# Changing a minibinder against a DUF86 domain-containing protein

The target is a DUF86 domain-containing protein from Alphaproteobacteria.

Target sequence: MTANRLPDYLDHMRLAASEALDFLEGSSFNTFAEDRRTQKAVFMSLIFIGEAAARILERFPDFTAAHPEIAWVEMRGMRNRLTHVYFEVDLAIIWNTVQQELPRLLRSLEPQ

Starting binder sequence: SRLLDALFEQWKADMRRFRELLARARRLEASGEGGEELEEVEEELDEAMDEAKETFEESMKEVDEEEAQ

Predicted complex (target, then binder):
């Protein structure tokens, strides 16, 4: 077994981003803002993504420096906010993260 | 490592549980029968989130320790 876990972290990020998008498929912001159940599922997916980003930042800094189009630090910051004070998060920011940043992340992480 | 693989499999199981609870809640709302049972789904989601967060944090600490060596 090799010690290089970068492909595994990237695979896990892709799947978690896909799940967050699936939870919100067909929703509007107003529906999302009133649906605390769906909000919780999305929060857990974003926490996982941010944790993977934090680990990639720590262990593979050459990779993150080579991929500035991916918002590594912002994803880590989102994970920190959601794990500590999730009831104070701005839902518009969460919504925009899922609707705009996650599809961009998935395109950036497509297998090459 | 096996630890990272196990963490991800647990996360997938947690997301599957969340999806099932959400589907149940949506059916209850559509039927108009949801009062007390919807409250139970909300409690199950809160419990599942707390369990998933606790397990995730413990497992990730073990992965961090393994990868630091």
């Amino acid at each position: 077994m090799t010690a290089n876990r970068l492909p595994d972290y990237l695979d896990h990020m892709r799947l978690a981003a896909s799940e967050a998008l699936d939870f919100l498929e067909g929703s509007s912001f107003n529906t999302f803002a009133e649906d605390r159940r769906t909000q919780k599922a999305v929060f857990m997916s974003l926490i996982f993504i941010g944790e993977a980003a934090a680990r990639i930042l720590e262990r593979f800094p050459d990779f993150t420096a080579a991929h500035p189009e991916i918002a590594w630090v912002e994803m880590r910051g989102m994970r920190n906010r959601l794990t500590h004070v999730y009831f104070e998060v701005d839902l518009a920011i969460i919504w925009n993260t899922v609707q705009q940043e996650l599809p961009r992340l998935l395109r950036s992480l497509e297998p090459q | 490592s096996r630890l990272l693989d196990a963490l991800f499999e647990q996360w997938k199981a947690d997301m599957r549980r969340f999806r099932e609870l959400l589907a149940r809640a949506r059916r209850l709302e559509a039927s108009g029968e949801g009062g007390e049972e919807l409250e139970e789904v909300e409690e199950e989601l809160d419990e599942a989130m707390d369990e998933a967060k606790e397990t995730f944090e413990e497992s990730m600490k073990e992965v961090d320790e393994e990868e630091a060596q």

Every structure and every effect on binding described here is computed, not measured.

## The face around target Arg37, Lys40 and Met44

Problem: Binder Glu29, in helix 1, forms a salt bridge with target Arg37. Can Glu29Ser be regarded as beneficial for engaging the target?

Solution: No, it is predicted to be detrimental. Ser29 makes no lasting contact, probably because it lacks both the reach and the charge to pair with the arginine. The starting design remains the baseline, on which the next variant is built.

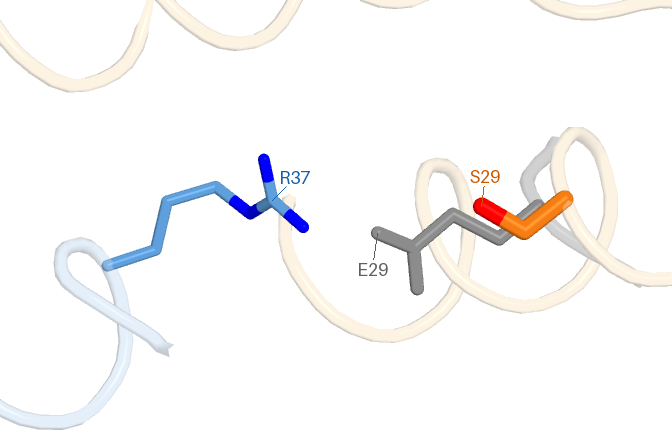
Glu29Ser is shown with the old side chain in gray, the new one in orange and target Arg37 in blue. Here and below, any dashes link polar atoms that lie close in one sampled model; the description keeps to bonds found in a majority of the models.

Problem: Binder Met49, in helix 2, rests against target Lys40 and Met44. Where does the Met49His variant land relative to the baseline?

Solution: Below it in predicted binding. His49 keeps both neighbors and adds target Tyr86, while binder Phe56 gains target Ile47. The contacts do not explain the decline, though a polar ring may suit this largely nonpolar spot poorly.

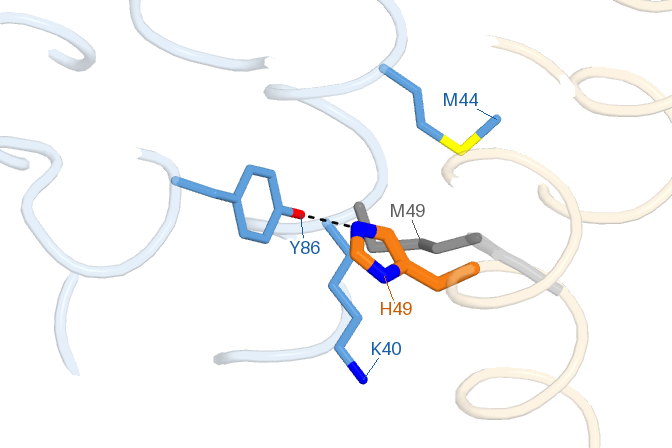
Met49His is shown with target Lys40, Met44 and Tyr86.

Problem: In binder helix 2, Glu42 pairs with target Arg37 and Lys40, Ala52 grazes target Met44, and Lys53 hydrogen-bonds to the backbone of target Thr83. Is Glu42Gln/Ala52Glu/Lys53Arg worth making?

Solution: Probably not; binding is predicted to fall sharply. The variant cannot be placed reliably on the target. A new charge beside target Met44 could be costly, but no change is tested alone.

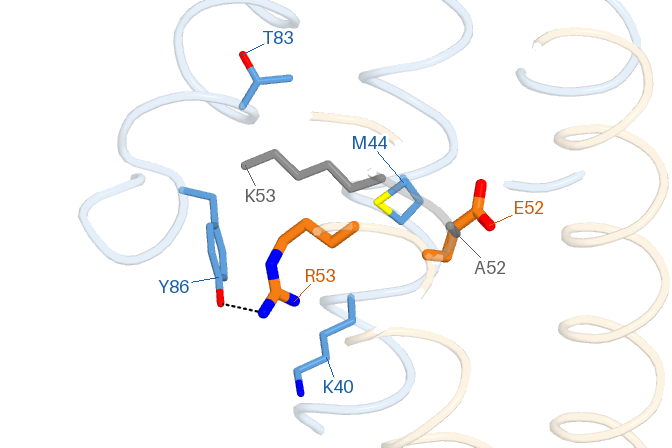
Lys53Arg and Ala52Glu are shown with target Lys40, Met44, Thr83 and Tyr86.

Problem: Binder Met49 meets target Lys40 and Met44, and binder Phe56 lies against target Phe48 and Glu51. If Met49Ile/Phe56Tyr were adopted, would it be worth keeping?

Solution: No, predicted binding declines, and the binder's placement becomes uncertain. Isoleucine's branching or tyrosine's hydroxyl may disturb the fit of helix 2.

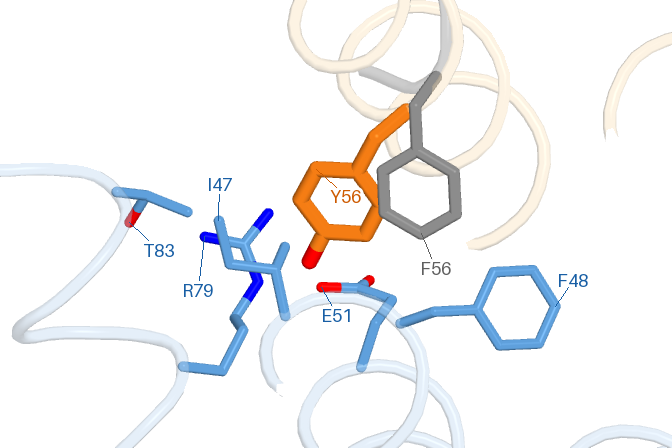
Phe56Tyr, laid onto the baseline's pose, is shown with target Ile47, Phe48 and Glu51.

Problem: Binder Arg26 hydrogen-bonds to target Thr38, binder Glu42 pairs with target Arg37 and Lys40, and binder Glu67 with target Arg59. Is the effect of Arg26Gln/Glu42Ala/Glu67Asp on predicted affinity enhancing, neutral or detrimental?

Solution: Strongly detrimental. No dependable complex emerges. Disturbing polar contacts at both ends of the interface may be too much, although each change's share is unknown.

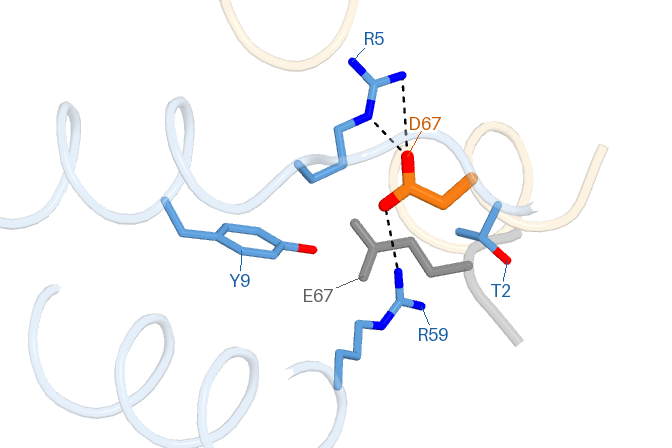
Glu67Asp is shown with target Thr2, Arg5, Tyr9 and Arg59.

Problem: Binder Leu22 nestles among target Phe23, Arg37 and Thr38, while binder Asp46 pairs with target Lys40. If the binder carried Leu22Phe/Asp46Gly, would binding get stronger?

Solution: No, it is expected to weaken. Phe22 retains only target Phe23, Gly46 loses the salt bridge, and binder Phe18 and Met49 both leave target Met44. The ring may fit less well than leucine, and glycine may loosen helix 2.

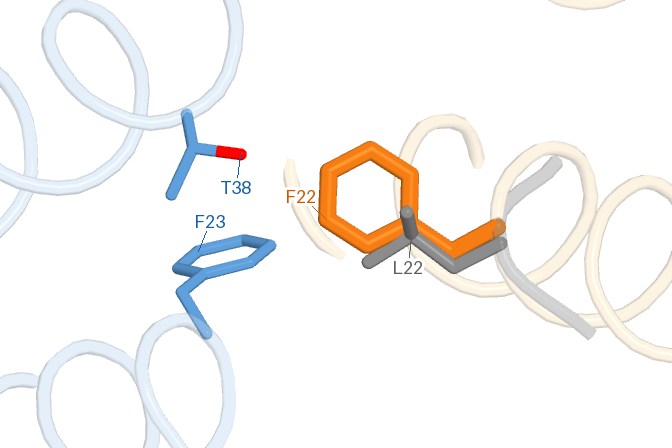
Leu22Phe is shown with target Phe23 and Thr38, the old binder laid onto the new pose.

## Target His12 and the rim near Arg37

Problem: Binder Phe8, early in helix 1, leans on target His12. Can Phe8Ala be regarded as beneficial for engagement?

Solution: No, it is computed to be detrimental. Ala8 only brushes target Leu15, and binder Glu66 replaces Asp5 as the salt-bridge partner of target Arg5. A methyl group probably cannot cover the surface that the ring does.

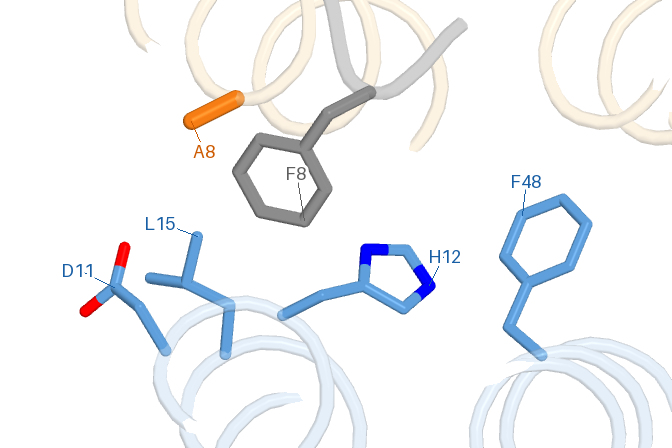
Phe8Ala is shown with target Asp11, His12, Leu15 and Phe48.

Problem: Binder Leu38, in helix 2, just reaches target Arg37. Where does the Leu38Phe variant land relative to the baseline?

Solution: Below it, by prediction. Phe38 sits more fully against the arginine, and binder Arg19 adds packing with target Glu19, so the contacts leave the loss unexplained.

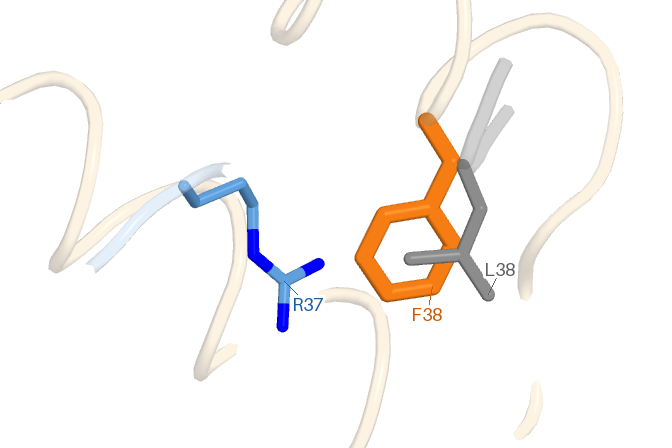
Leu38Phe is shown with target Arg37.

Problem: Binder Val41, in helix 2, has no persistent partner on the target. Is Val41Asp worth trying?

Solution: Probably not; binding is predicted to fall. The bound arrangement is uncertain. Aspartate is a poor helix former and adds charge to an already acidic stretch, so the harm may lie within the binder itself.

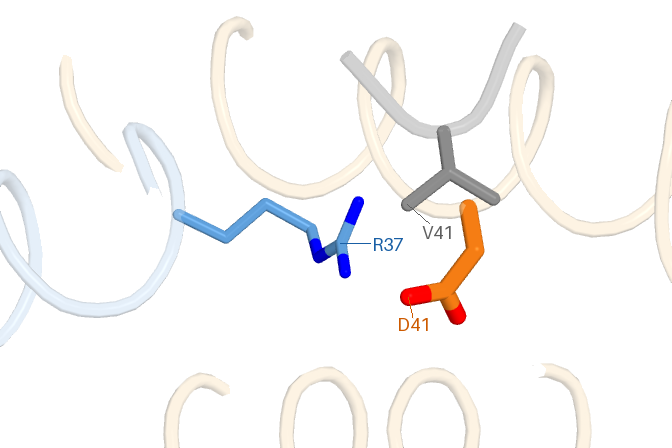
Val41Asp is shown with target Arg37.

Problem: Binder Met15 skims target Glu19 and Ser45. Binder Leu38 lightly meets target Arg37, and binder Leu45 presses against it. Would Met15Asn/Leu38Ser/Leu45Ala be worth keeping for binding?

Solution: No, modelled binding declines steeply, with no trustworthy placement. All three changes remove nonpolar bulk, which may undermine both the interface and the packing between the helices.

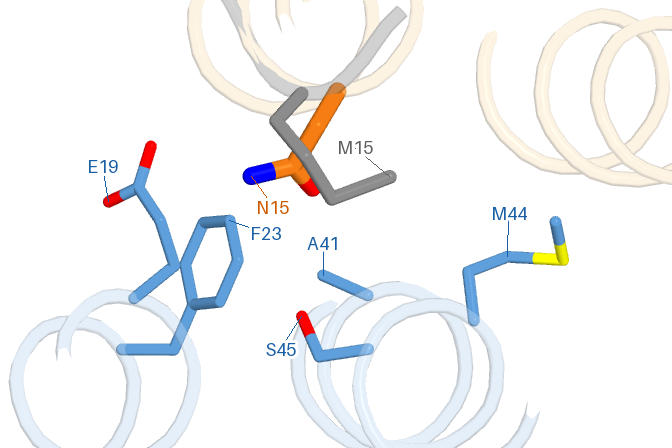
Met15Asn, laid onto the baseline's pose, is shown with target Glu19, Phe23, Met44 and Ser45.

## The patch around target Phe23, Met44 and Phe48

Problem: Binder Leu4 touches target Arg5 and Tyr9, binder Ala23 has no regular contact, and binder Met49 lies on target Lys40 and Met44. Is Leu4Ile/Ala23Phe/Met49Phe enhancing, neutral or detrimental for predicted affinity?

Solution: Enhancing, and all three changes enter the baseline. Ile4 meets target Arg55, and binder Phe23 grazes target Asp22. Phe49 keeps the methionine's partners and adds target Phe43 and Tyr86, while binder Phe56 gains target Ile47. A large nonpolar ring plausibly suits position 49 better than histidine or isoleucine, but the gain belongs to the set.

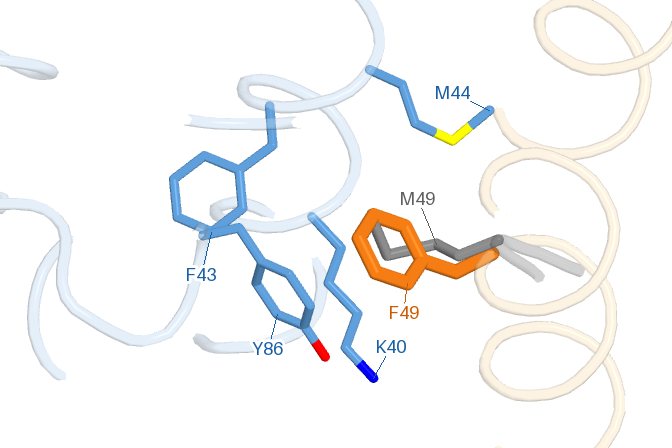
Met49Phe is shown with target Lys40, Phe43, Met44 and Tyr86.

Problem: Binder Lys12 brushes target His12, and binder Arg26 hydrogen-bonds to target Thr38 and the backbone of target Phe23. Would Lys12Ala/Arg26Gln make binding stronger?

Solution: No, it is predicted to weaken. Neither new residue holds a contact, and binder Arg19 loses a salt bridge to target Asp22. The missing polar links are a likely cause, though the two changes cannot be separated.

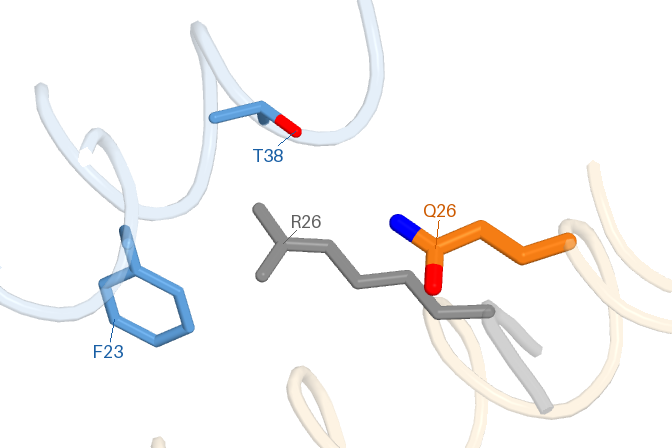
Arg26Gln is shown with target Phe23 and Thr38.

Problem: Binder Trp11 lies against target Phe48 and hydrogen-bonds to the backbone of target Met44. Binder Met15 contacts target Phe23 and Met44, and binder Glu57 skims target Thr83. Can Trp11Glu/Met15Phe/Glu57Asn be regarded as beneficial?

Solution: No, it is predicted to be inconsequential, and the baseline stays. Glu11 touches target Leu15 and Phe48, and Asn57 grazes target Glu51. Phe15 spreads across target Leu15, Ala16, Glu19, Phe23, Met44, Ser45 and Phe48. The ring gained may offset the ring lost one turn away.

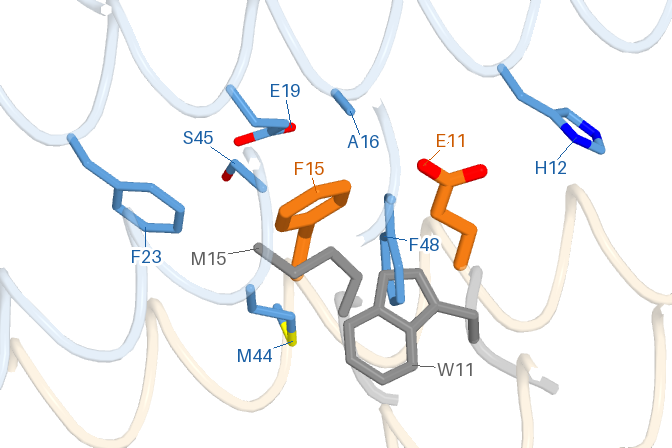
Met15Phe and Trp11Glu are shown with target His12, Glu19, Phe23, Met44 and Phe48.

## The target's arginines and the edge near its Phe23

Problem: Binder Glu42 forms a salt bridge with target Arg37. Binder Glu67, at the end of helix 2, pairs with target Arg55 and Arg59 but also sits near target Glu58. Where does the Glu42Phe/Glu67Ala variant land relative to the baseline?

Solution: Far above it in predicted binding, and it becomes the baseline. The binder shifts, with Phe42 against target Arg37 and Ala67 against target Arg5. Binder Phe8 gains target Asp11 and Leu15, and binder Met15 gains target Glu19, while binder Ala25, Glu29 and Leu45 release target Arg37. Ring packing on arginine, relief of like-charge repulsion and the new seating could each contribute.

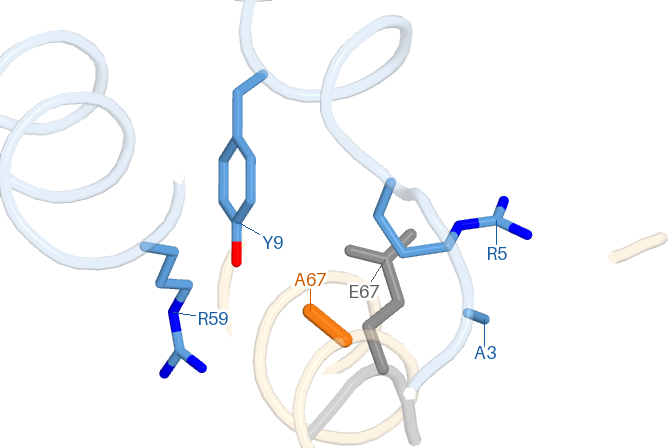
Glu67Ala is shown with target Ala3, Arg5, Tyr9 and Arg59, the old binder laid onto the new pose.

Problem: Binder Arg26 bonds to the target's Asp35, Thr38 and Phe23 backbone. Binder Ala52 just reaches target Phe48, and binder Ala67 rests on target Arg5. Is Arg26Tyr/Ala52Gln/Ala67Asp worth making?

Solution: Probably not; a large fall in binding is predicted, and no reliable arrangement appears. Tyrosine cannot reproduce arginine's polar network, and glutamine may crowd position 52, but neither explanation is isolated.

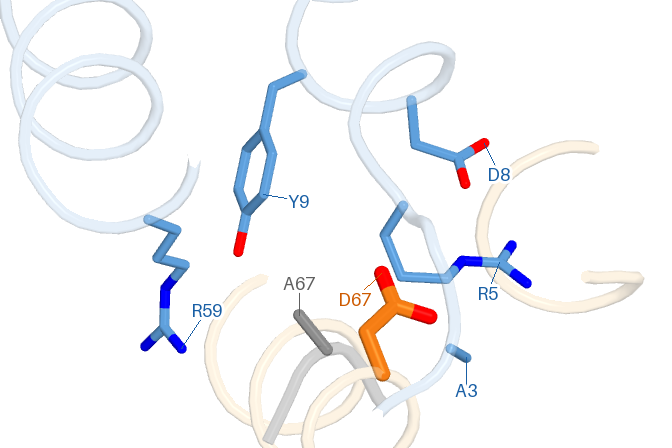
Ala67Asp, laid onto the baseline's pose, is shown with target Arg5, Asp8, Tyr9 and Arg59.

Problem: Binder Phe18 contacts target Phe23, Ala41 and Met44, and binder Glu66 forms a salt bridge with target Arg5. If Phe18Met/Glu66Ile were adopted, would it be worth keeping?

Solution: No, computed binding declines greatly. The complex is too uncertain for its contacts to be read. Isoleucine cannot form the salt bridge, which may matter, though methionine could share the blame.

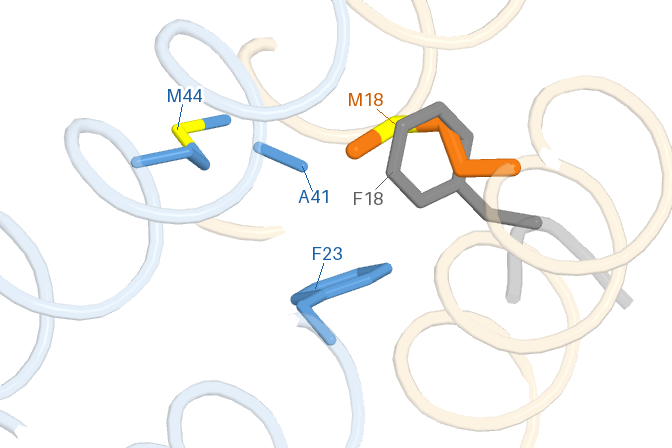
Phe18Met is shown with target Phe23, Ala41 and Met44.

Problem: Binder Asp64, late in helix 2, hydrogen-bonds to target Tyr9 and pairs with target Arg55. Is Asp64Arg enhancing, neutral or detrimental for modelled affinity?

Solution: Severely detrimental. The binder finds no convincing position. Reversing the charge probably turns attraction to target Arg55 into repulsion, in a region already rich in arginine.

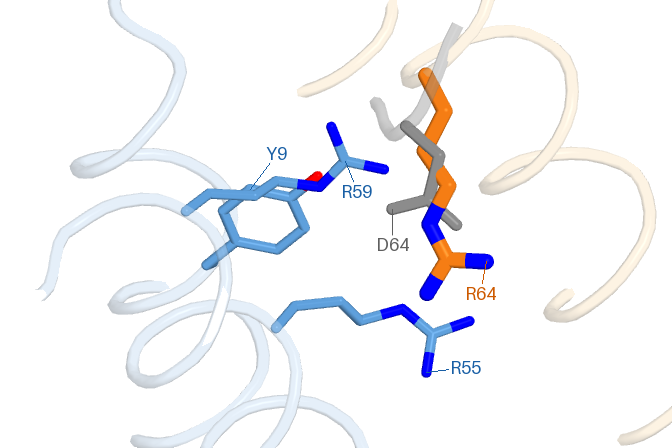
Asp64Arg, laid onto the baseline's pose, is shown with target Tyr9, Arg55 and Arg59.

Problem: Binder Phe18, midway along helix 1, sits against target Phe23, Ala41 and Met44. If the binder carried Phe18Thr, would binding get stronger?

Solution: Yes, it is predicted to strengthen, and the change joins the baseline. Thr18 touches only target Phe23. However, binder Arg26 gains a hydrogen bond to the backbone of target Glu25, binder Leu45 regains target Arg37, and binder Phe49 reaches target Ala41. The smaller side chain may let its neighbors settle closer.

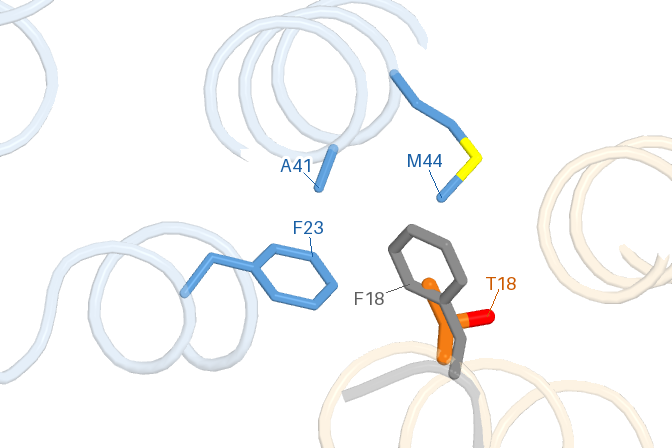
Phe18Thr is shown with target Phe23, Ala41 and Met44.

Problem: Binder Arg26 bonds to target Asp35 and Thr38 and to the backbone of target Phe23 and Glu25. Binder Glu44 has no stable partner, and binder Ala67 touches target Arg5 and Arg59. Can Arg26Gln/Glu44Gln/Ala67Asp be regarded as beneficial?

Solution: No, its predicted effect is inconsequential, so it is not carried forward. Gln26 hydrogen-bonds to target Asp35 and Thr38 but loses the backbone links, Gln44 stays free of the target, and Asp67 adds a salt bridge to target Arg59. Gains and losses may cancel.

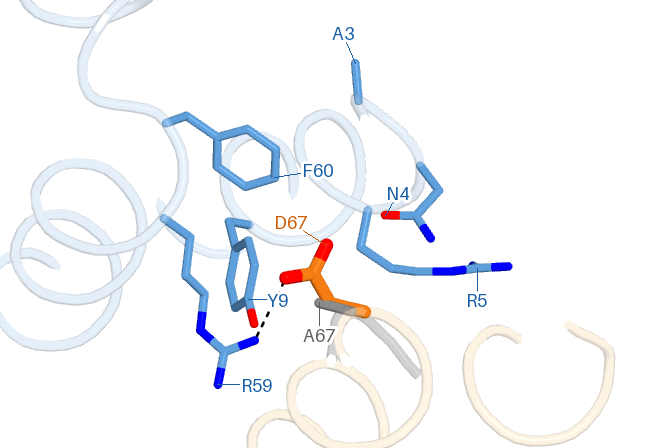
Ala67Asp is shown with target Arg5, Tyr9, Arg59 and Phe60.

## The whole interface

The best design carries Leu4Ile/Phe18Thr/Ala23Phe/Glu42Phe/Met49Phe/Glu67Ala. Its interface is modelled with confidence, and it is predicted to bind far better than the start.

Final binder sequence: SRLIDALFEQWKADMRRTRELLFRARRLEASGEGGEELEEVFEELDEAFDEAKETFEESMKEVDEEAAQ

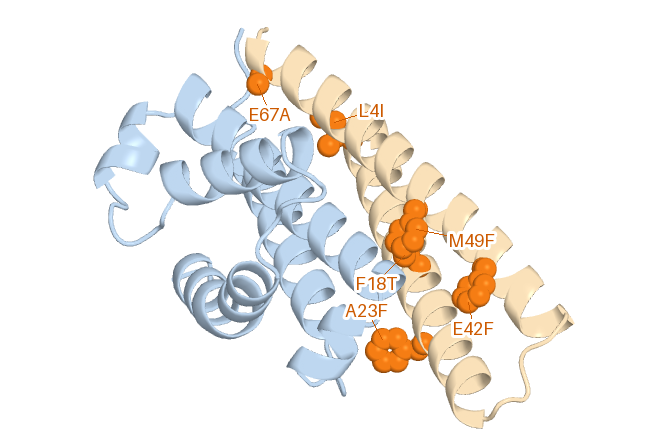
The final complex is shown with the target in pale blue, the binder in pale orange and the changed side chains as orange spheres.

The predictions favor a largely nonpolar center. Binder Phe8, Trp11, Met15 and Phe56 together cover target His12, Leu15, Phe23, Met44 and Phe48, with binder Leu22 alongside. Phenylalanine is also favored at binder position 49, against target Lys40 and Met44, and at 42, against target Arg37, although both arrive with other changes. More bulk is not always preferred: threonine beats phenylalanine at binder position 18, as leucine does at 38.

Around this center, the predictions favor well-placed polar groups: binder Asp64 facing target Tyr9 and Arg55, probably binder Glu66 facing target Arg5, and a hydrogen-bond donor at binder position 26 that reaches target Asp35 and Thr38. Not every salt bridge is needed. Alanine serves at binder position 67, and the bridge from binder Glu29 seems useful at the start but is absent after the shift.

The predictions disfavor a positive charge at binder position 64, trimming the ring at 8, histidine at 49 and aspartate at 41. Combined changes also caution against stripping nonpolar bulk from binder positions 15, 38 and 45, placing glycine at 46, or putting a long polar side chain at 52.